Designing a minibinder against a Chloroflexota ferredoxin subunit

This site on the non-heme iron oxygenase ferredoxin subunit of a Chloroflexota bacterium mixes exposed strand backbone and small hydrophobic side chains with an abundance of carboxylates. A binder has to cover the nonpolar surface while replacing the water that solvates the polar groups around it. All structures and binding outcomes here came from computation, and none from measurement.

Target sequence: MGFRAAEAAVAAADAAASGGGSGDDFEEVADSTVVPEGEVIGVDVAGQHVVVGRVDGQVYAIGGICTHQYAELEEGGLDGEIVMCPLHDSGFNIKTGAAVRLPASTPVPTYAVKEENGKIYVGRQPAAQS

Starting 75-residue binder: GEYDENGTIRFPAERDGRIYYFEYDRRSHRAYVYDSNGRLLVAVFWEASYFRYGNYERKERRYARIMFKVIDRLQ

This is the structural model for those sequences.
């Protein structure tokens, strides 16, 4: 999983640039009302588990599977801008995907997000990890 | 609870002494909330991830919390 997942994130960025074009790279995932301030939800984007959360009025999206033991991150909730893993209190910054609370030490990917006309869209390709 | 054989999760939840009925249909990606008389209060599109892990009671509480906020925002 580890090498393949990291390589897949890089390959996904390249494939999305060649495969979909910018306007077609987004998938509608939820009505805006489903993501209240300070909450995180889990969505499916092209078969990928992604979490979307709202912090200070803005929506962000990151990979929704904890890199430590594969827990679904939306179950842990949002503490400020940190998405908490429900199993061992690992934490990931929702804006950057960085692992910021142990035991998880590997970041999750970020996803492009836009919010238009009362709907939330998430890019089908994960961004390269920063 | 768990998805039934038709791809639907149904569960009740209470707020302020009132019972509400929650329903999620993974085929249509629709989340619904009904009041105690069966009246539809909200229906939203949400391509929700599959429940694969964890305690389903916790997931139901989180869904209820979210959908109650949805109801409150539509007031």
């Amino acid at each position: 999983m580890g090498f393949r997942a990291a390589e897949a994130a890089v390959a996904a960025a390249d494939a999305a640039a060649s495969g979909g074009g910018s306007g077609d790279d987004f998938e509608e995932v939820a009505d805006s009302t489903v993501v209240p301030e300070g909450e995180v939800i889990g969505v499916d984007v092209a078969g990928q588990h992604v979490v979307v959360g709202r912090v200070d009025g803005q929506v962000y999206a990151i990979g929704g599977i904890c890199t430590h033991q594969y827990a679904e991150l939306e179950e842990g909730g949002l503490d400020g801008e940190i998405v908490m893993c429900p199993l061992h209190d690992s934490g990931f910054n929702i804006k950057t995907g960085a692992a910021v609370r142990l035991p998880a030490s590997t970041p999750v990917p970020t996803y492009a997000v836009k919010e238009e006309n009362g709907k939330i869209y998430v890019g089908r390709q994960p961004a390269a990890q920063s | 609870g768990e998805y039934d054989e038709n791809g639907t999760i149904r569960f009740p939840a209470e707020r302020d002494g009132r019972i509400y009925y929650f329903e999620y249909d993974r085929r249509s990606h629709r989340a619904y909330v009904y009041d105690s008389n069966g009246r539809l209060l909200v229906a939203v599109f949400w391509e929700a991830s599959y429940f694969r892990y964890g305690n389903y009671e916790r997931k139901e509480r989180r869904y209820a919390r979210i959908m109650f906020k949805v109801i409150d925002r539509l007031q």

In the starting model, the binder's fourth strand and the following loop formed backbone hydrogen bonds with target Val29, Asp31, Gly42 and Asp44. Its helix covered target Val34 and Ile41 and presented basic side chains to target Glu39, Glu72 and Glu75. Each trial mutated the best binder so far, the working design, and was compared with it.

1. The loop mutation p.Glu47Asn was predicted to improve binding. Binder Glu47 had held its carboxylate close to that of target Glu27. Asn47 removed this like-charge pairing, kept the backbone hydrogen bonds to target Val29 and Asp44, and added a bond to the Asp44 backbone. Relief of repulsion probably contributed, and this became the working design.

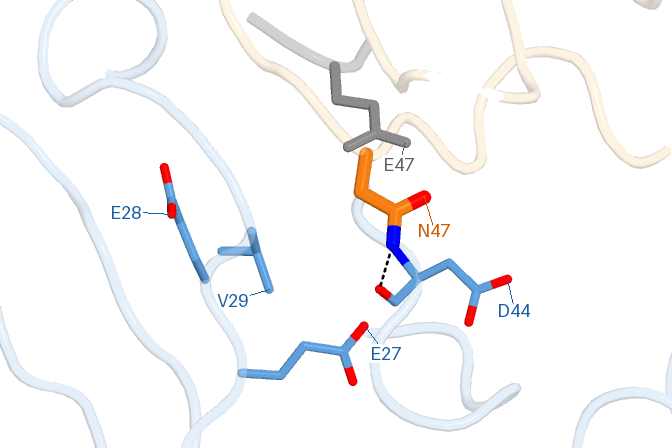
Binder p.Glu47Asn near target Glu27, Val29 and Asp44, with the old side chain gray, the new one orange and target residues blue. Here and below, any dashes link polar atoms that lie close in one sampled model; the description keeps to bonds found in a majority of the models.

2. With p.Phe45His/p.Ser49Ala/p.Tyr53Arg/p.Lys59Arg, predicted binding was about the same. On the binder strand, His45 gave up phenylalanine's contact with target Ala30 but hydrogen-bonded to target Glu28. In the loop, Ala49 kept the backbone bond to target Gly42, and position 53 remained out of contact. Helix residue Arg59 paired with target Glu75 as well as Glu72. Gains and losses may have cancelled, and the set was dropped.

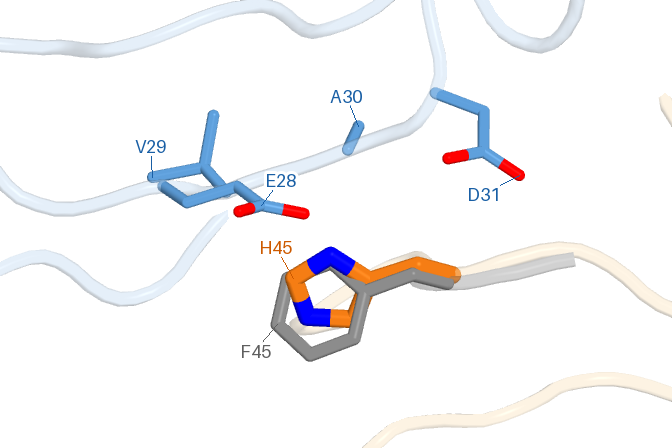
Binder p.Phe45His with target Glu28, Val29, Ala30 and Asp31.

3. On its own, p.Ser49Tyr made no appreciable difference to predicted binding. Like serine, the binder's tyrosine bonded through its backbone to target Gly42 and lay against target Val43 and His49. The larger residue added only some contact with Gly42 and was not kept.

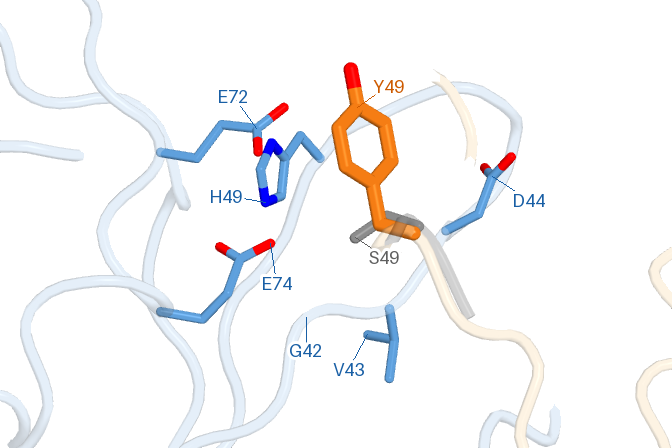
Binder p.Ser49Tyr beside target Gly42, Val43 and His49.

4. Binding was predicted to improve with p.Ser49Tyr/p.Tyr53Asp/p.Arg65Tyr/p.Arg73Ala. Binder Tyr49 now extended to target Asp44 and Gln48. On the helix, Tyr65 replaced arginine's salt bridge to target Glu39 with a hydrogen bond and packing, while binder Arg62 picked up that salt bridge and a bond to the target Val40 backbone. Binder Asp53 and Ala73 made no lasting contact, though Arg73 had grazed target Pro36. Since Tyr49 alone had been neutral, the gain presumably needed at least one of the other mutations. All four were carried forward.

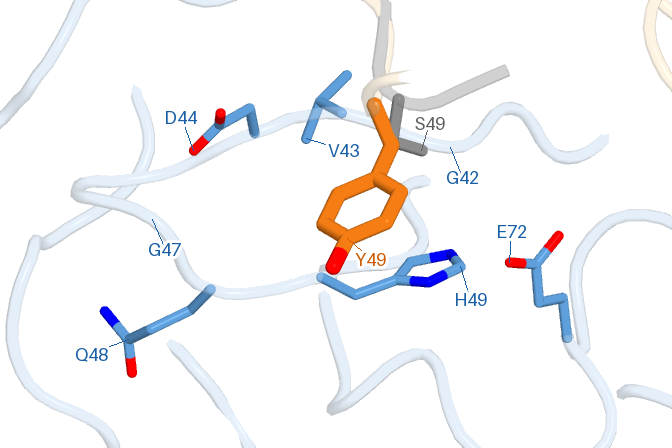
Binder p.Ser49Tyr among target Val43, Asp44, Gln48 and His49.

5. The strand mutation p.Val44Met was predicted to impair binding. Binder Val44 had rested on target Val34, and methionine touched both that residue and target Asp31, so the contacts did not explain the loss. A compact, beta-branched residue may support the strand better than a long, flexible one. Valine stayed.

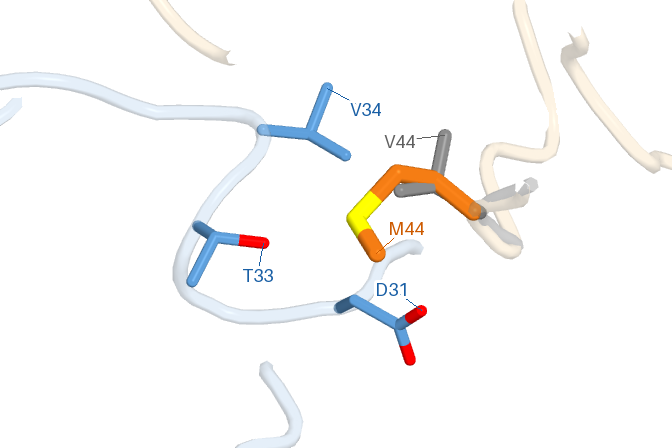
Binder p.Val44Met near target Asp31, Thr33 and Val34.

6. Predicted binding was essentially unchanged by p.Lys59Arg. The lysine on the binder helix had formed salt bridges with target Glu72 and Glu74, whereas arginine engaged only Glu72. Either cation seemed adequate beside this acidic cluster, and lysine was retained.

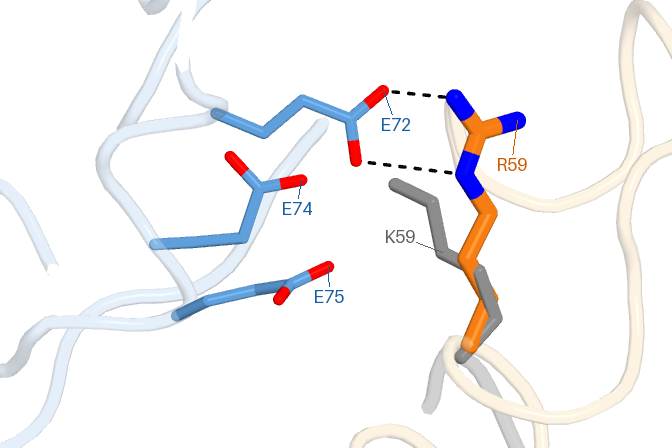
Binder p.Lys59Arg facing target Glu72, Glu74 and Glu75.

7. The combination p.Trp46Phe/p.Tyr49Phe/p.Tyr65Phe/p.Val70Arg was predicted to impair binding severely, and no reliable binding mode emerged. In the working design, binder Trp46 had covered target Val34 and Ile41 and hydrogen-bonded to the Gly42 backbone, while binder Tyr65 had bonded to target Glu39. Phenylalanine lacks the indole NH or hydroxyl for such bonds. The set also removed the hydroxyl of binder Tyr49 and put a long cation where binder Val70 had met target Thr33. Any of these could have mattered, and none was kept.

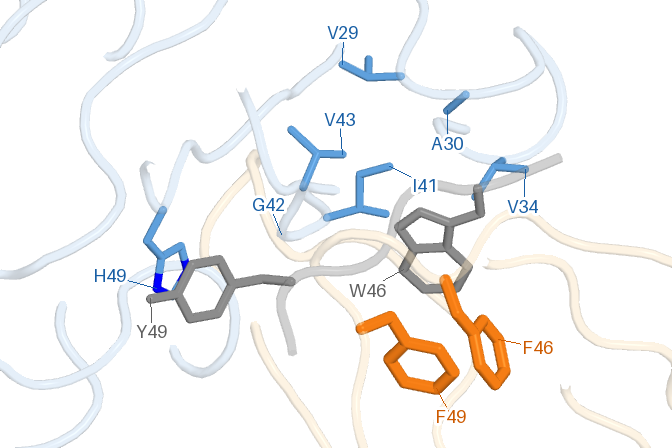
Binder p.Tyr49Phe/p.Trp46Phe, overlaid on the earlier design's pose, with target Val34, Ile41, Gly42 and His49.

8. The pair p.Ala43Asp/p.Asn47Lys was predicted to improve binding. Binder Asn47 had hydrogen-bonded to target Glu27; lysine packed against it and formed a salt bridge, preserving the backbone bonds to target Val29 and Asp44. Strand position 43 of the binder had no persistent contact before or after. The progression from acid to amide to base at position 47 suggested charge complementarity, although lysine was not tested alone. Both mutations entered the working design.

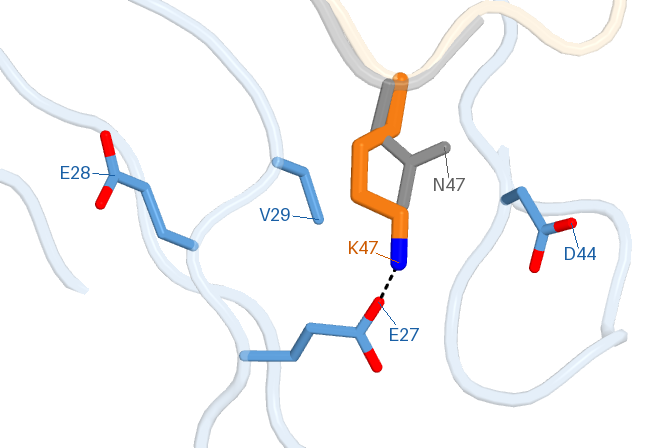
Binder p.Asn47Lys with target Glu27, Val29 and Asp44.

9. For p.Phe45Arg/p.Ile66Leu, the prediction was impaired binding. Binder Arg45 gained a salt bridge to target Glu28 but lost phenylalanine's packing on target Val29 and Ala30. Helix residue Leu66 contacted target Ile41, as isoleucine had. An exposed ion pair may have been poor compensation for nonpolar coverage, though the leucine could also have contributed. The pair was discarded.

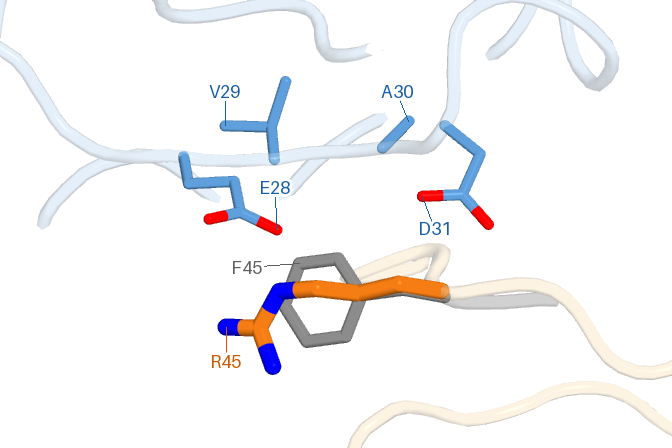
Binder p.Phe45Arg along target Glu28, Val29, Ala30 and Asp31.

10. The set p.Val44Ala/p.Phe45Trp/p.Tyr49Leu/p.Arg62Val was predicted to impair binding greatly, and the binder shifted on the target. Binder Trp45 preserved phenylalanine's contacts, but Ala44 only brushed target Asp31 and Val34. Binder Leu49 touched just target Gly42, without the former backbone bond. On the helix, Val62 lost arginine's salt bridge to target Glu39 and its bonds to the Val40 and Glu74 backbones. With several anchors disturbed together, no single cause stood out, and the working design was retained.

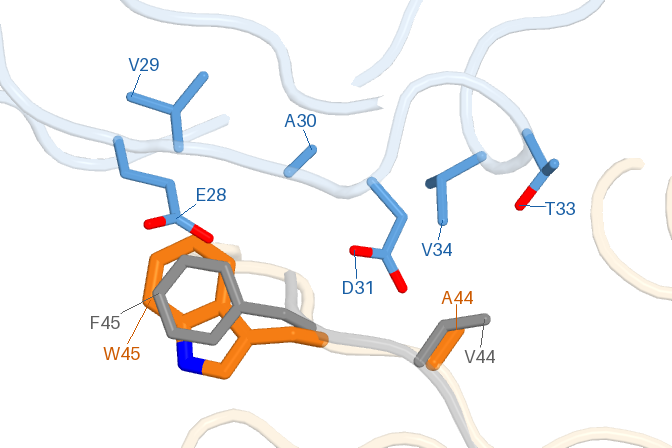
Binder p.Phe45Trp/p.Val44Ala near target Glu28, Val29, Ala30, Asp31 and Val34.

11. Introducing p.Asp25Asn/p.Ser28Thr left predicted binding much as it was. These binder positions, in the second strand and a loop, had no sustained contact with the target in either form. Conservative changes away from the interface would be expected to do little, and they were not adopted.

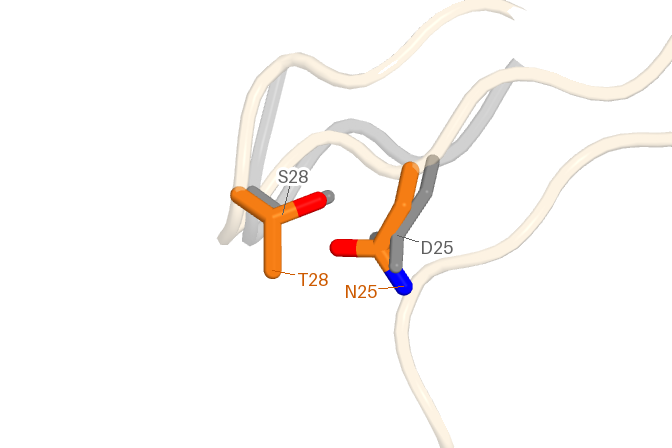
Binder p.Asp25Asn/p.Ser28Thr, with no target residue close enough to be drawn.

12. The mutations p.Ala48Tyr/p.Tyr50Glu/p.Tyr63Met were together predicted to improve binding. Their own contacts did not explain this: in the binder loop, Tyr48 only skimmed target Gly42, as alanine had, and Glu50 lost tyrosine's packing on target Gly42 and Glu74. Helix position 63 stayed out of contact. Elsewhere, binder Arg52 and Lys59 gained salt bridges to target Glu72 and Glu74, respectively, and binder Ile66 reached target Val34. The benefit may have come indirectly, through better seating of loop and helix. All three were carried forward.

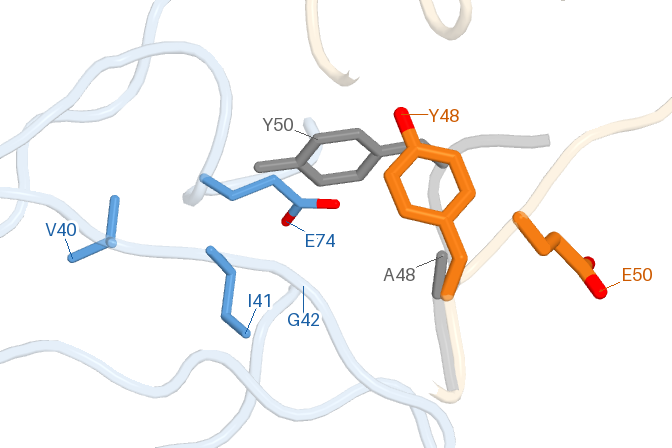
Binder p.Tyr50Glu/p.Ala48Tyr near target Ile41, Gly42 and Glu74.

13. With p.Lys47Tyr/p.Tyr49Arg/p.Tyr65Arg, binding was predicted to be sharply impaired. Binder Tyr47 forfeited the salt bridge to target Glu27. Binder Arg49 hydrogen-bonded to target His49 but lost the Gly42 backbone bond and most of tyrosine's packing, and binder Arg65 no longer engaged target Glu39. Binder Arg62 traded its bonds to the target backbone for salt bridges to Glu74 and Glu75. Extra positive charge apparently could not replace well-placed contacts, and the set was dropped.

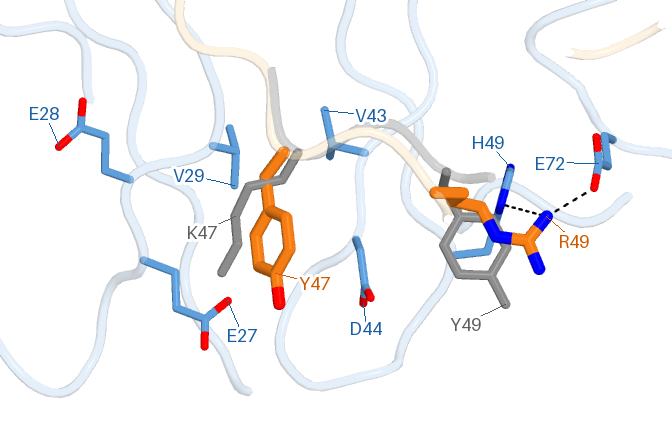
Binder p.Lys47Tyr/p.Tyr49Arg with target Glu27, Val29, Asp44 and His49.

14. A large impairment of binding was predicted for p.Val44Arg/p.Phe45Leu/p.Arg52Lys/p.Ile66Met. Binder Arg44 added a hydrogen bond to target Thr33, and Leu45 touched the same residues as phenylalanine. In the loop, Lys52 lost arginine's salt bridge to target Glu72, while helix residue Met66 left target Val34 for Pro36 and Glu39, still touching Ile41. Replacing compact side chains with flexible ones may have loosened the fit around target Val34, but the contacts gave no clear cause. None was kept.

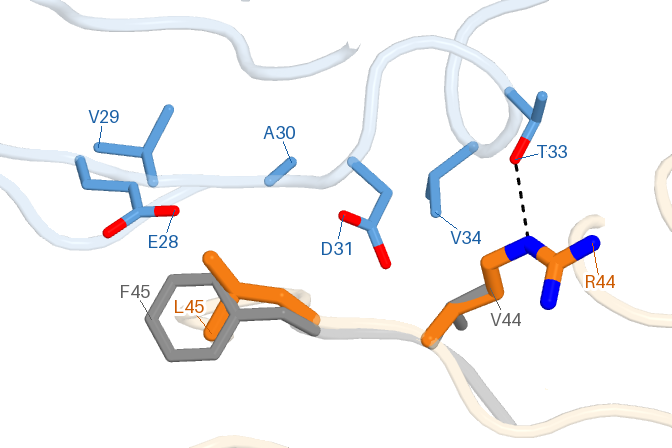
Binder p.Phe45Leu/p.Val44Arg near target Val29, Ala30, Asp31, Thr33 and Val34.

15. The variant p.Lys47Leu/p.Tyr49Glu/p.Arg52Phe/p.Arg58Ala was predicted to impair binding drastically and could not be placed on the target with confidence. It removed the binder cations that had paired with target Glu27, Glu72 and Glu75, and introduced a carboxylate where binder Tyr49 had lain against target Asp44. Poorer charge complementarity was a plausible explanation, and the working design stood.

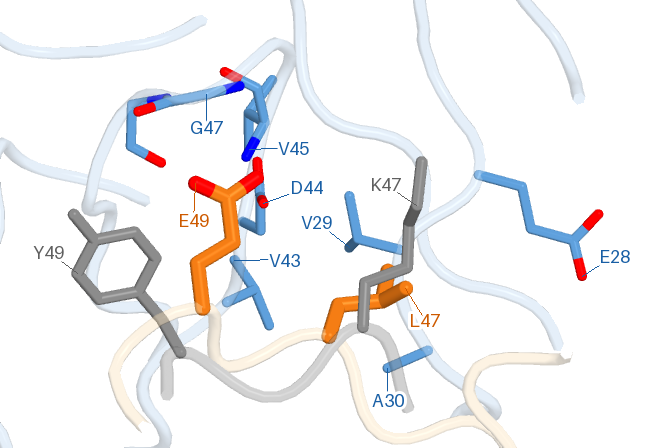
Binder p.Tyr49Glu/p.Lys47Leu, overlaid on the earlier design's pose, with target Val29, Val43, Asp44 and Gln48.

16. The pair p.Phe45Met/p.Arg62Ala was predicted to impair binding. Binder Met45 retained phenylalanine's contacts along target Glu28 to Asp31, whereas Ala62 lost arginine's hydrogen bonds to the target Val40 and Glu74 backbones. Guanidinium is a good donor to backbone carbonyls, which made its removal a likely contributor, although loss of the aromatic ring could not be excluded. Neither mutation was retained.

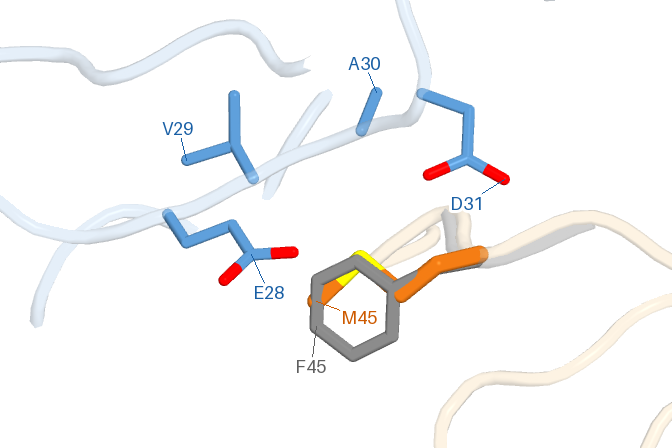
Binder p.Phe45Met beside target Glu28, Val29, Ala30 and Asp31.

17. Binding was predicted to be impaired by p.Phe45Gln. Binder Gln45 kept the backbone bonds to target Asp31 and contact with Ala30, but no longer covered Glu28 or Val29; binder Arg52 also lost its salt bridge to target Glu72. This single mutation suggested that backbone pairing needed support from a side chain lying across the target strand. Phenylalanine stayed.

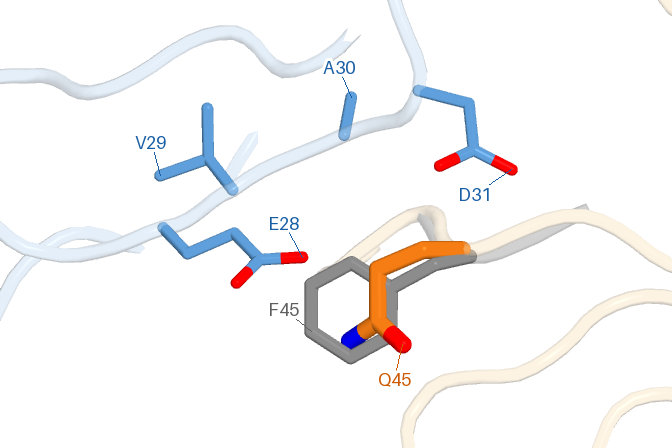
Binder p.Phe45Gln with target Glu28, Val29, Ala30 and Asp31.

The best design overall came from trial 12 and included the mutations kept from trials 1, 4 and 8. It had a confidently modelled interface and was predicted to bind far better than the starting binder.

Final sequence: GEYDENGTIRFPAERDGRIYYFEYDRRSHRAYVYDSNGRLLVDVFWKYYEFRDGNYERKERRMAYIMFKVIDALQ

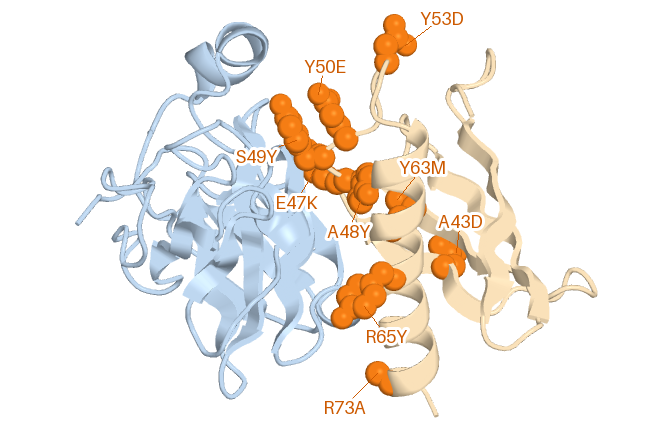
The final complex, with the target pale blue, the binder pale orange and side chains that differ from the start as orange spheres.

The predictions favored a binder that paired with the backbone of target Val29, Asp31, Gly42 and Asp44 and covered the nonpolar surface alongside. That meant compact valine at binder position 44 and phenylalanine at 45, with histidine tolerated there in one combination. Binder Trp46 and Ile66 covered target Val34 and Ile41, and binder Val70 met target Thr33. Tyrosines at binder positions 49 and 65 packed near target His49 and hydrogen-bonded to target Glu39, respectively, though their support came from combined mutations.

Around this core, the predictions favored cations aimed at particular acids: binder Lys47 at target Glu27, Arg52 and Lys59 at the Glu72/Glu74 cluster, Arg58 at Glu75 and Lys69 at Glu39, with binder Arg62 donating hydrogen bonds to the target backbone. They disfavored an acid at binder position 47, methionine at 44 and glutamine at 45. Less certainly, because several mutations came together, they argued against stripping the basic residues, removing the aromatic hydrogen-bond donors or trading packing for additional charge.